Student: The target is Alba, a DNA/RNA-binding protein from the archaeon Candidatus Heimdallarchaeota LC_3, and the sequence may be only one domain of it. The binder is an antibody Fv, with a heavy chain (HC) and a light chain (LC).
Target sequence: MQSESVLIGTKPLHSYILAAFTKFNENLCTKVILKARGRAISRCVDVAEIITKKYFKDIVDISDIRVSTVAINGNNISTIEIDLTRINHK
Starting binder: VH: EVQLVESGGGLVKPGGSLRLSCAASGYTLGFDKFHWVRQAPGKGLEWIGYIMKYIGQIHYNEKFKTRFTISVDKAKNSAYLQMNSLRAEDTAVYYCTRETFEEFAVAYWGQGTLVTVSS VL: DIQMTQSPSSLSASVGDRVTITCRASEDIRNLLAWYQQKPGKVPKLLIYDASSLQTGVPSRFSGTGSGTDYTLTISSLQPEDVATYFCQQGFTASSTFGQGTKLEIK

A model of the two together, with the target as the first chain:
């Protein structure tokens, strides 16, 4: 299993950080994709920054960021995906 | 109930070494970070470094990286601070602390152990 | 590294006064800011985390506000037992850093 996703919603930020920890350390993923839409986008960025600047400093980096729009119930909603990838030599 | 107990402080001459211990009890495992923090008499708090047991990560304040080493004994649920080449300015109370994952902040402080470096 | 600067370094106030202490970070710390109280001869105690969340058991006269780089601890009505040194700390990066402290005294 090389990559897995975490959907960012309204839970406390530490819940999403824990989910990412589990995927990196227990599921042995090399990539975790953080996904969010609408008002959760800023929270997704916060989760990515805390993981890479605090908990997985020098272990995991942001490797890609993708933005898009999806239609949900007739409304266009902004989306983000942030790839968190293990640094190869650490 | 989480308890953190520091030990190993004392009087040492400049250039000497000490090893501080931090024994944790109350089964506080997982994603929390355990920090060493010191406070010189009448001064502020100075962060030394941490260990995060879940992933074995150790990170240092660059000021101390060449003289101080953090280590763990997983079997005894204990962390250590090895201090070498001690100087008078290292005189301080040394705290073992626990940063909780839920608060992103240090919620638990030990009582501290005094290290005095003097001739 | 993120530098944390507290203001003022010391202050004196009367019982019942509204007291404010500020903390400025050198970079945006995403509201991951904690306030600690250290009474004379005691170990530090967590008061506020996440800039504005009150720790269990802390009196409601304490509050925190701020965002980005600028944060404030407020004591709405100073009490005699609030004599202490107050520290801020950023929890955003691995290199956790403390402010230099603010000593609060009663006139």
């Amino acid at each position: 299993m090389q990559s897995e996703s975490v959907l960012i919603g309204t839970k406390p930020l530490h819940s999403y950080i824990l989910a990412a920890f589990t995927k990196f350390n227990e599921n042995l993923c090399t990539k975790v994709i953080l996904k969010a839409r609408g008002r959760a986008i800023s929270r997704c960025v916060d989760v990515a920054e805390i993981i890479t600047k605090k908990y997985f400093k020098d272990i995991v980096d942001i490797s890609d960021i993708r933005v898009s729009t999806v239609a949900i119930n007739g409304n266009n909603i902004s989306t983000i995906e942030i790839d968190l990838t293990r640094i190869n030599h650490k | 109930e989480v308890q953190l107990v520091e030990s190993g402080g004392g009087l040492v001459k400049p250039g000497g070494s000490l090893r501080l211990s931090c024994a944790a009890s109350g089964y506080t495992l997982g994603f929390d970070k355990f920090h060493w923090v010191r406070q010189a008499p009448g001064k502020g708090l100075e962060w030394i470094g941490y260990i995060m047991k879940y992933i074995g990560q150790i990170h240092y304040n660059e000021k101390f990286k060449t003289r101080f080493t953090i280590s763990v004994d997983k079997a005894k649920n204990s962390a250590y601070l090895q201090m070498n080449s001690l100087r008078a300015e290292d005189t301080a109370v040394y705290y073992c602390t626990r940063e909780t994952f839920e608060e992103f902040a240090v919620a638990y402080w030990g009582q501290g152990t005094l290290v005095t470096v003097s001739s | 590294d993120i530098q944390m600067t507290q203001s003022p370094s010391s202050l004196s106030a009367s019982v019942g006064d509204r007291v404010t202490i500020t903390c400025r970070a050198s970079e945006d710390i995403r509201n991951l800011l904690a306030w600690y109280q250290q009474k004379p001869g005691k170990v530090p105690k967590l008061l506020i985390y996440d800039a504005s969340s009150l720790q269990t058991g802390v009196p409601s006269r304490f509050s925190g506000t701020g965002s980005g780089t600028d944060y404030t601890l407020t004591i709405s009505s100073l009490q005699p037992e609030d004599v202490a040194t107050y520290f801020c700390q950023q929890g955003f990066t691995a290199s956790s850093t403390f402010g230099q402290g603010t000593k609060l005294e009663i006139k």
What does the site look like?

Tutor: It is mostly helical, with a short loop beside it. Target residues H14, I17, L18, F21 and Y55 offer a largely nonpolar, partly aromatic surface. D46 and E49 are acidic, K53 and K54 are basic, and K57, D58 and I59 form the loop. In the starting design, HC covers the nonpolar part, while LC sits nearer D46, E49, I50 and K53. Numbering runs sequentially along each chain. Both the complexes and the verdicts on binding here come from computer models, not from experiments, so real binding is unknown.

Student: The starting design is the current lead, then. Take F31L/E99D, both in HC. F31, in CDR-H1, packs against target L18 and F21, and E99, in CDR-H3, forms a salt bridge with target K54. Is it true, as my colleague thinks, that this mutant binds more poorly than the current lead?

Tutor: Yes, your colleague is right, as far as the models go: it is predicted to be far worse, so the lead stays. The modelled complex no longer has a placement that can be trusted, so neither new residue has contacts to read. Aspartate keeps the negative charge but is shorter than glutamate, which may cost the link to K54. With two mutations together, though, the blame can't be assigned.

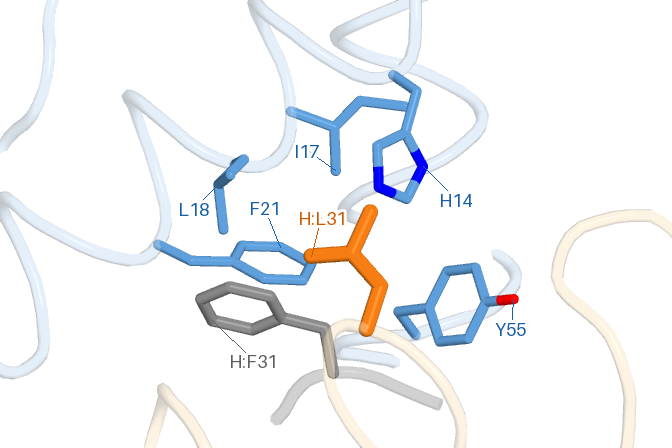
HC F31L, with the old side chain in gray, the new one in orange and target residues H14, I17, L18, F21 and Y55 in blue. Here and below, any dashes link polar atoms that lie close in one sampled model; some don't hold up in repeat predictions, and the text doesn't count them.

Student: Now R30Y/A94I, both in LC. R30, in CDR-L1, makes salt bridges with target D46 and E49. A94, in CDR-L3, pairs backbone to backbone with target K53 and packs against K54 and K57. True or false: this mutant would outperform the current lead.

Tutor: False; the prediction is that it underperforms by a large margin, and the lead is unchanged. Again the model gives no dependable placement, so there are no new contacts to compare. Tyrosine lacks arginine's positive charge, and isoleucine is much bulkier than alanine. Either change could hurt, and this mutant doesn't separate them.

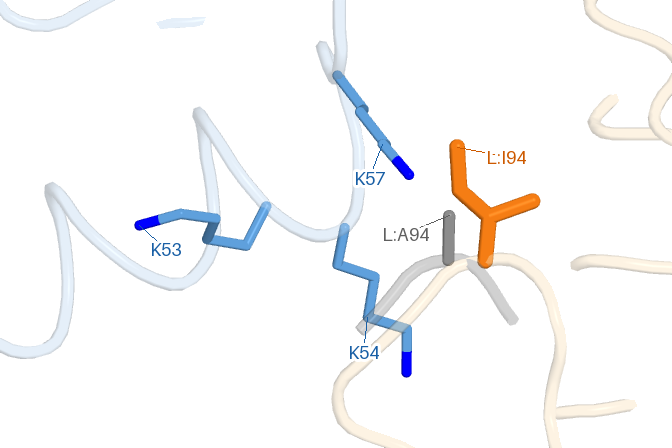
LC A94I beside target residues K53, K54 and K57.

Student: Next is K33L in CDR-H1 of HC. The K33 side chain hydrogen-bonds to the backbone of target K54 and packs on K54 and Y55, but its positive charge also sits close to that of K54. Is binding enhanced by this mutant?

Tutor: Yes, by a large margin in the predictions, and K33L becomes the current lead. L33 keeps the packing on target Y55 and gives up the hydrogen bond. Elsewhere, LC F92 gains packing on target K53, while LC A94 loses K57. The likely reason is that leucine removes the repulsion between two positive charges and suits the nonpolar face of Y55.

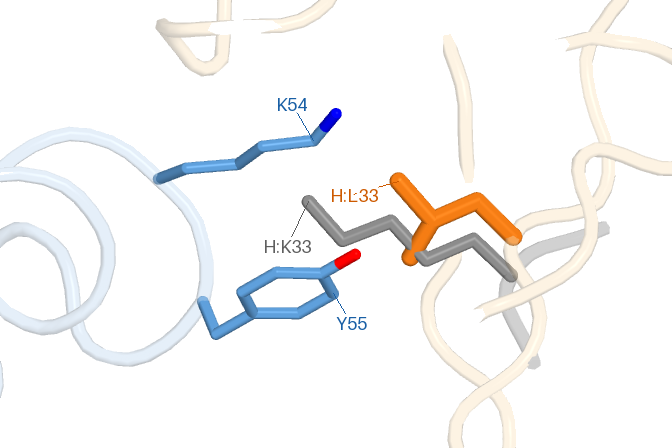
HC K33L beside target residues K54 and Y55.

Student: On that new lead, consider T93D in CDR-L3 of LC. T93 only grazes target K53 and K54. True or false: relative to the current lead, this mutation would favor binding.

Tutor: False; predicted binding is about the same, so the lead stays. D93 does pack against target K53, and HC Y50 regains a hydrogen bond to the backbone of K54, which the starting design also has. An acid near two lysines sounds helpful, but the model shows no salt bridge, which may be why little changes.

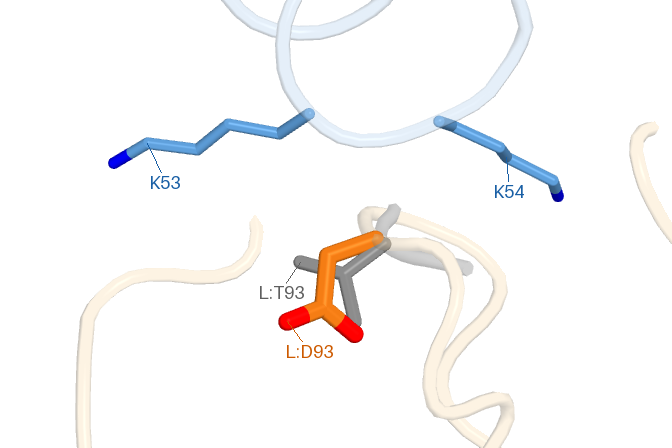
LC T93D beside target residues K53 and K54.

Student: What about R30L in CDR-L1 of LC? In the current lead, R30 packs on target D46 and forms salt bridges with both D46 and E49. What outcome for binding would you anticipate?

Tutor: Essentially no change is predicted, and the lead is kept. L30 still packs on D46 but, being uncharged, loses both salt bridges. Perhaps those bridges, within reach of water, contribute little overall. So losing the charge at position 30 is not, by itself, a convincing explanation for the earlier R30Y/A94I result.

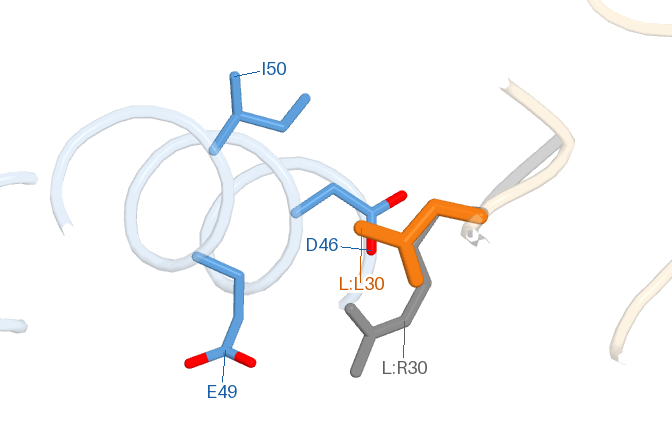
LC R30L beside target residues D46, E49 and I50.

Student: Now a pair of tyrosines: F104Y in CDR-H3 of HC with F92Y in CDR-L3 of LC. F104 packs on target H14, I17 and Y55, and F92 on E49, I50 and K53. My colleague thinks this mutant binds more poorly than the current lead. Is that so?

Tutor: Yes, it is predicted to be worse, and the lead stands. Y104 hydrogen-bonds to the backbone of target H14 and still packs on I17 and Y55. Y92 gains a hydrogen bond to E49 but loses its packing on K53. HC Y50 and LC R30 gain contacts too. Placing polar hydroxyls in a largely nonpolar interface may cost more than the new bonds return, but the two mutations aren't separated.

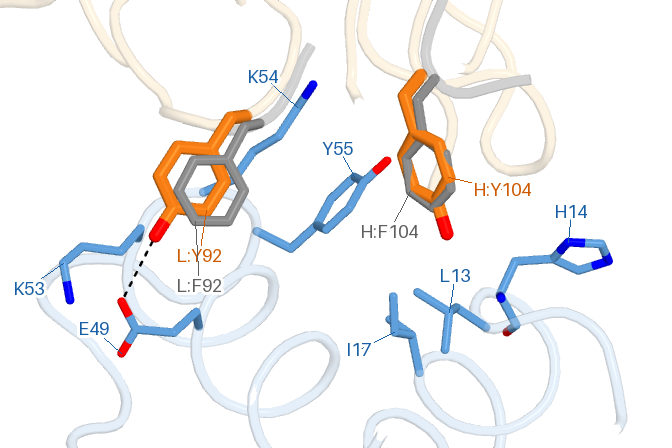
HC F104Y and LC F92Y, with target residues including H14, I17, E49, K53 and Y55.

Student: Back to HC position 33, this time with L33F. L33 packs on target Y55. True or false: the mutant would outperform the current lead.

Tutor: False; a large loss is predicted, so L33 stays. Oddly, F33 packs on the same Y55, so the contacts don't explain the drop. Phenylalanine is larger than leucine, and the extra bulk may fit poorly here, but that is only a guess.

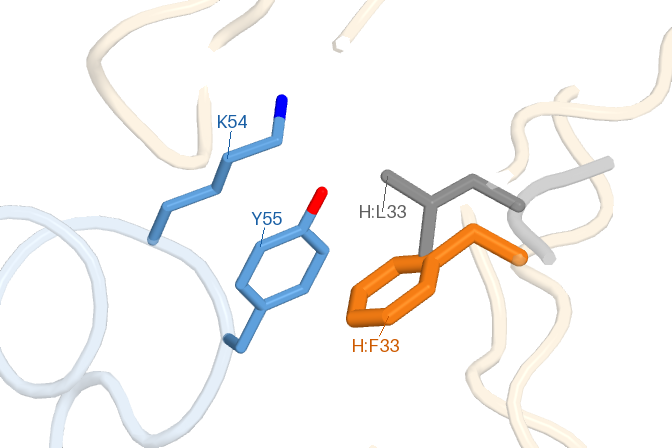
HC L33F beside target residues K54 and Y55.

Student: Consider F104K in HC with G91D in LC. F104 has the packing on target H14, I17 and Y55 we just discussed, and G91, in CDR-L3, makes a backbone hydrogen bond to target K54. Is binding enhanced?

Tutor: No, it is predicted to be far weaker, and the lead is unchanged. K104 has no lasting contact with the target. D91 keeps the backbone hydrogen bond and adds a salt bridge with K54, yet that doesn't rescue the mutant. Swapping an aromatic ring for a charged chain probably forfeits the nonpolar packing, though G91D could also contribute to the loss.

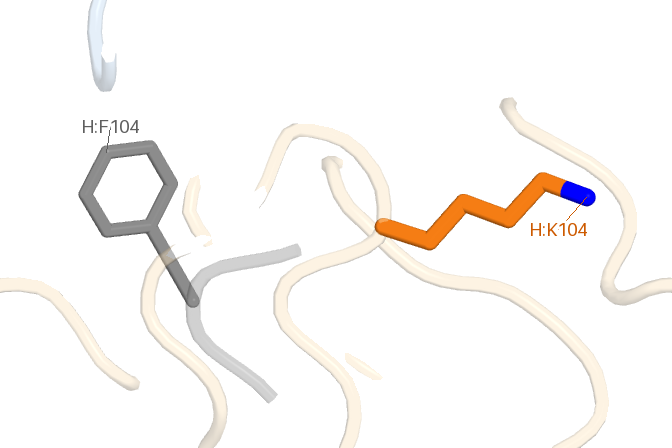
HC F104K, with the old binder laid onto the new pose and no target residue close enough to be drawn.

Student: And F104S in HC with L32V in LC? F104 has the same contacts as before, and L32, in CDR-L1, packs on target I50. True or false: relative to the current lead, this would favor binding.

Tutor: False; it is expected to disfavor binding, so the lead holds. S104 only brushes target K54 and Y55, V32 makes no steady contact, and LC R30 loses its salt bridge with E49. Both new side chains are smaller, so lost nonpolar packing is the likely cause, with the two shares unresolved.

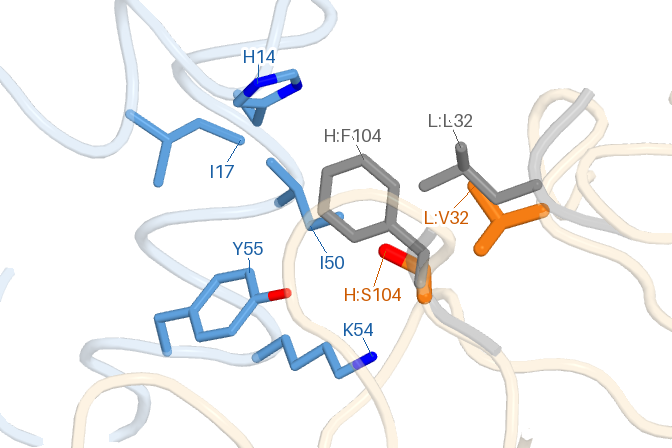
HC F104S and LC L32V, with target residues H14, I17, I50, K54 and Y55.

Student: F31L returns, now with T28S, both in CDR-H1 of HC. F31 packs on target L18 and F21, and T28 has no steady contact. If you tried this pair, what outcome would you anticipate?

Tutor: An improvement, according to the models, and T28S/F31L joins K33L in the current lead. L31 packs on L18 and F21 and adds Y55, while S28 still touches nothing steadily. HC Y54 gains packing on F21 and LC A94 regains K57, though HC F101 loses F21. Leucine's flexible nonpolar chain may suit this patch well. Still, the pair was changed together, so F31L can't claim sole credit.

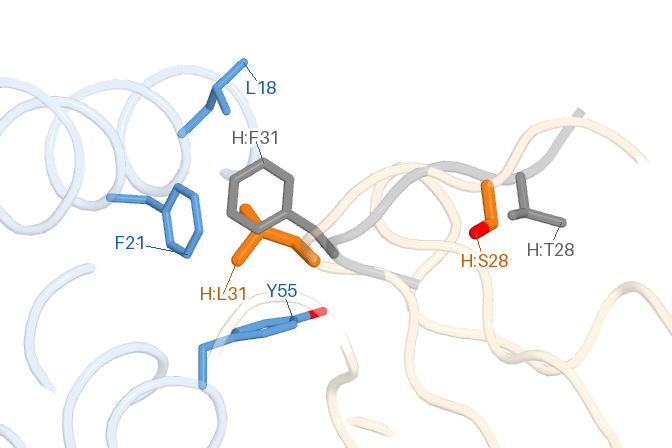
HC F31L and T28S, with target residues L18, F21 and Y55.

Student: With that as the lead, try G91Y in CDR-L3 of LC. G91 makes a backbone hydrogen bond to target K54. My colleague again expects poorer binding than the current lead. Do you agree?

Tutor: Yes, the prediction is worse, and G91 stays. Y91 keeps the same backbone hydrogen bond, but HC E102 loses its packing on target H14. A large side chain replacing none at all may crowd its surroundings.

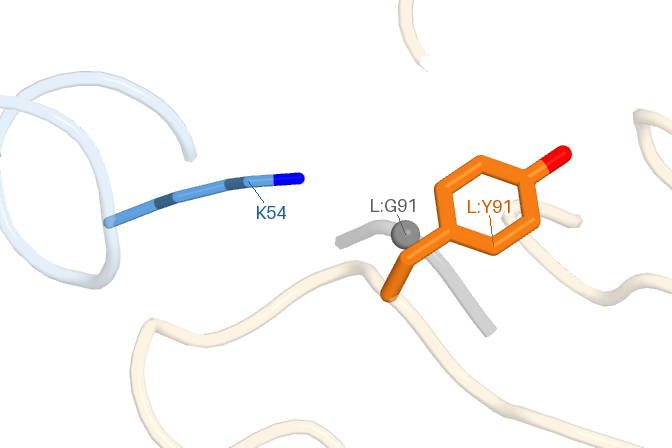
LC G91Y beside target residue K54.

Student: Next is E99Y in HC with T93N in LC. E99 forms the salt bridge with target K54, and T93 barely reaches K53 and K54. True or false: this mutant would outperform the current lead.

Tutor: False; it is predicted to be far worse, so the lead remains. The model finds no reliable placement, so the new contacts can't be read. Tyrosine has no negative charge to pair with K54, which is a plausible cause. T93D alone was neutral, which hints that position 93 is forgiving, but T93N isn't tested by itself.

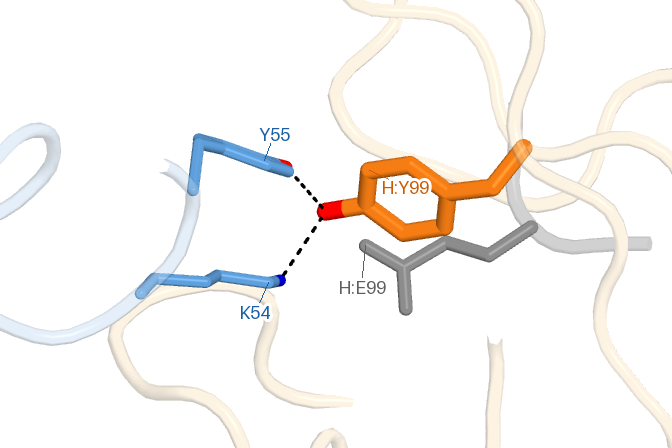
HC E99Y beside target residues K54 and Y55.

Student: Now F101I in CDR-H3 of HC. F101 packs on target H14, I17, L18 and Y55. Is binding enhanced?

Tutor: No, it is essentially unaltered in the predictions, and the lead keeps F101. I101 still packs on H14, I17 and Y55, losing only L18. Isoleucine is nonpolar too, which probably preserves most of the packing.

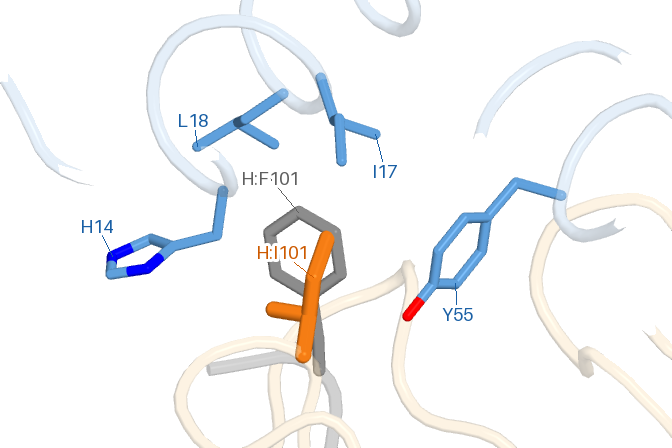
HC F101I beside target residues H14, I17, L18 and Y55.

Student: Then F101A at the same position, which removes far more of the side chain. F101's contacts are those same four target residues. True or false: relative to the current lead, it would favor binding.

Tutor: False; binding is predicted to be about the same, and the lead stays. A101 only grazes H14 and Y55. However, HC L31 gains packing on target I17 and HC M52 gains F21, so neighbors may make up for the lost bulk.

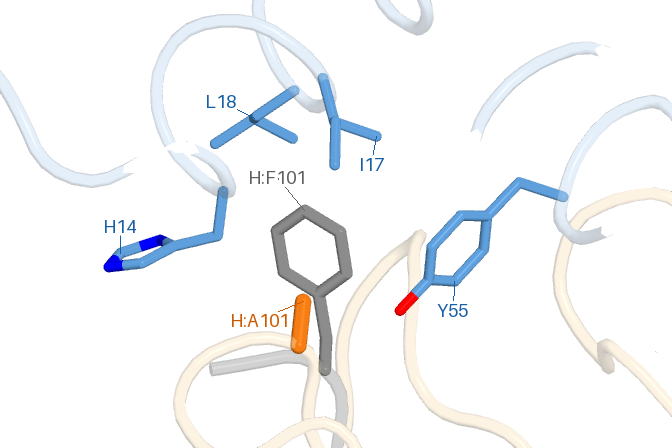
HC F101A beside target residues H14, I17, L18 and Y55.

Student: What about M52L in CDR-H2 of HC, where M52 packs on target Y55? What would you anticipate?

Tutor: Essentially no change in predicted binding, so M52 is retained. L52 has only a marginal contact with Y55. Both side chains are nonpolar and similar in size, and this contact may simply matter little.

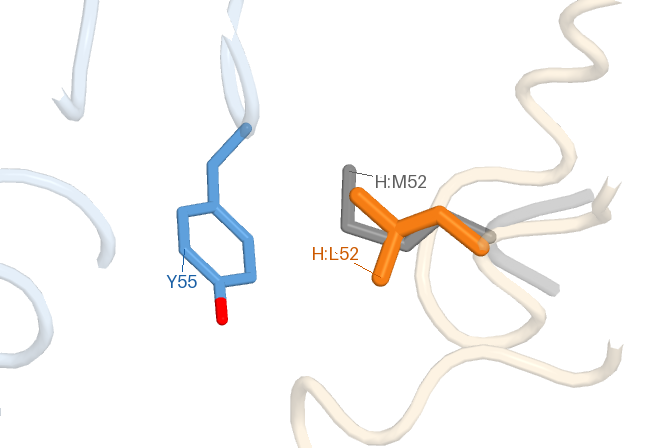
HC M52L beside target residue Y55.

Student: Consider G30P/F101I, both in HC. G30, in CDR-H1, has no steady target contact, and F101 packs on H14, I17, L18 and Y55. Is my colleague right that this mutant binds more poorly than the current lead?

Tutor: No, the two are predicted to be comparable, and the lead is unchanged. P30 now packs on target F21, I101 touches the same four residues as F101, and HC L31 gains I17. The added nonpolar contacts bring no visible benefit, and the contacts don't say why.

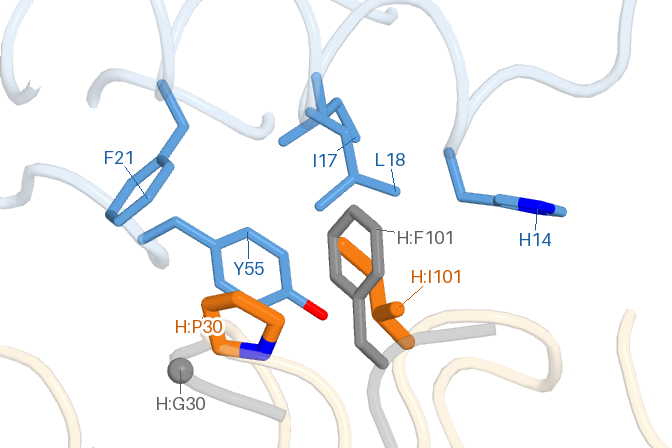
HC F101I and G30P, with target residues H14, I17, L18, F21 and Y55.

Student: And Y54A in CDR-H2 of HC? Y54 packs on target F21 and N25 and hydrogen-bonds to E26. True or false: it would outperform the current lead.

Tutor: False; the two are predicted to tie, so Y54 stays. A54 just touches F21, and the hydrogen bond is gone. Those contacts may lie where they add little to binding.

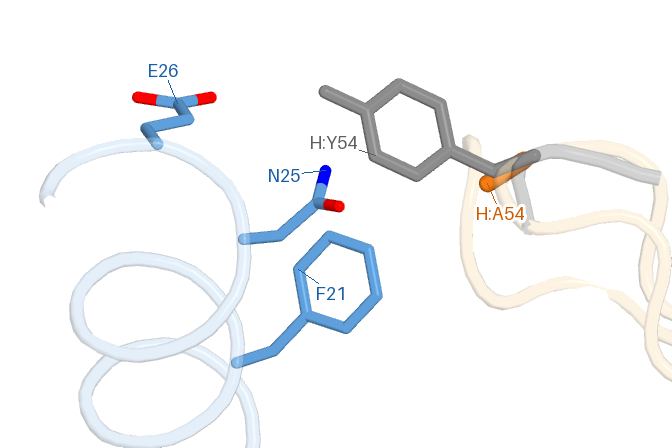
HC Y54A beside target residues F21, N25 and E26.

Student: So which design comes out best overall?

Tutor: The one carrying K33L, T28S and F31L in HC, with LC unchanged. It is predicted to be far better than the starting design.
Final binder: VH: EVQLVESGGGLVKPGGSLRLSCAASGYSLGLDLFHWVRQAPGKGLEWIGYIMKYIGQIHYNEKFKTRFTISVDKAKNSAYLQMNSLRAEDTAVYYCTRETFEEFAVAYWGQGTLVTVSS VL: DIQMTQSPSSLSASVGDRVTITCRASEDIRNLLAWYQQKPGKVPKLLIYDASSLQTGVPSRFSGTGSGTDYTLTISSLQPEDVATYFCQQGFTASSTFGQGTKLEIK

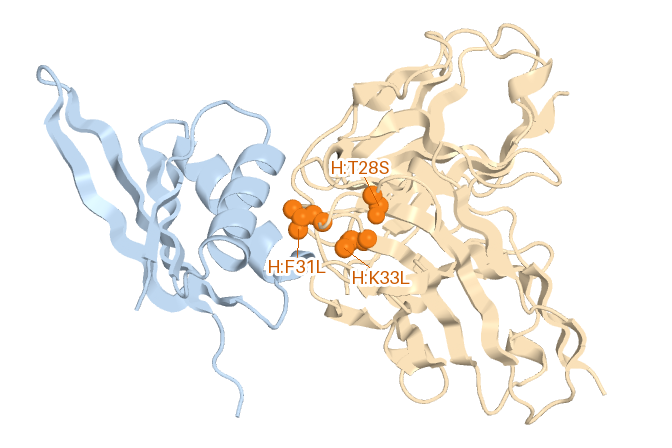
The whole final complex, with the target in pale blue, the binder in pale orange and the side chains that differ from the start as orange spheres.

Student: What does this target want from a binder?

Tutor: The predictions favor a nonpolar HC surface against H14, I17, L18, F21 and Y55. At HC 33, leucine is preferred over both lysine and phenylalanine, so avoid a positive charge near K54, and don't assume a bigger nonpolar group is better. Leucine at HC 31 looks good alongside T28S, though its own share is unknown. At HC 104, keep phenylalanine: tyrosine, lysine and serine all come with losses, each alongside a second mutation.

Keep an acid at HC 99 to face K54, preferably glutamate. Both mutants that change it do far worse, but neither isolates it. In LC, keep glycine at 91, since tyrosine alone is predicted to hurt. Small A94 is a sensible choice beside K53 and K57, though its only replacement was tested with R30Y. F92 and L32 are also worth keeping, on similarly incomplete evidence.

HC 52, 54 and 101 and LC 30 and 93 tolerate at least some single mutations with little predicted change, so they are places to explore. The broader lesson is that counting contacts can mislead: a new salt bridge or hydrogen bond doesn't guarantee better predicted binding, and losing one needn't spoil it.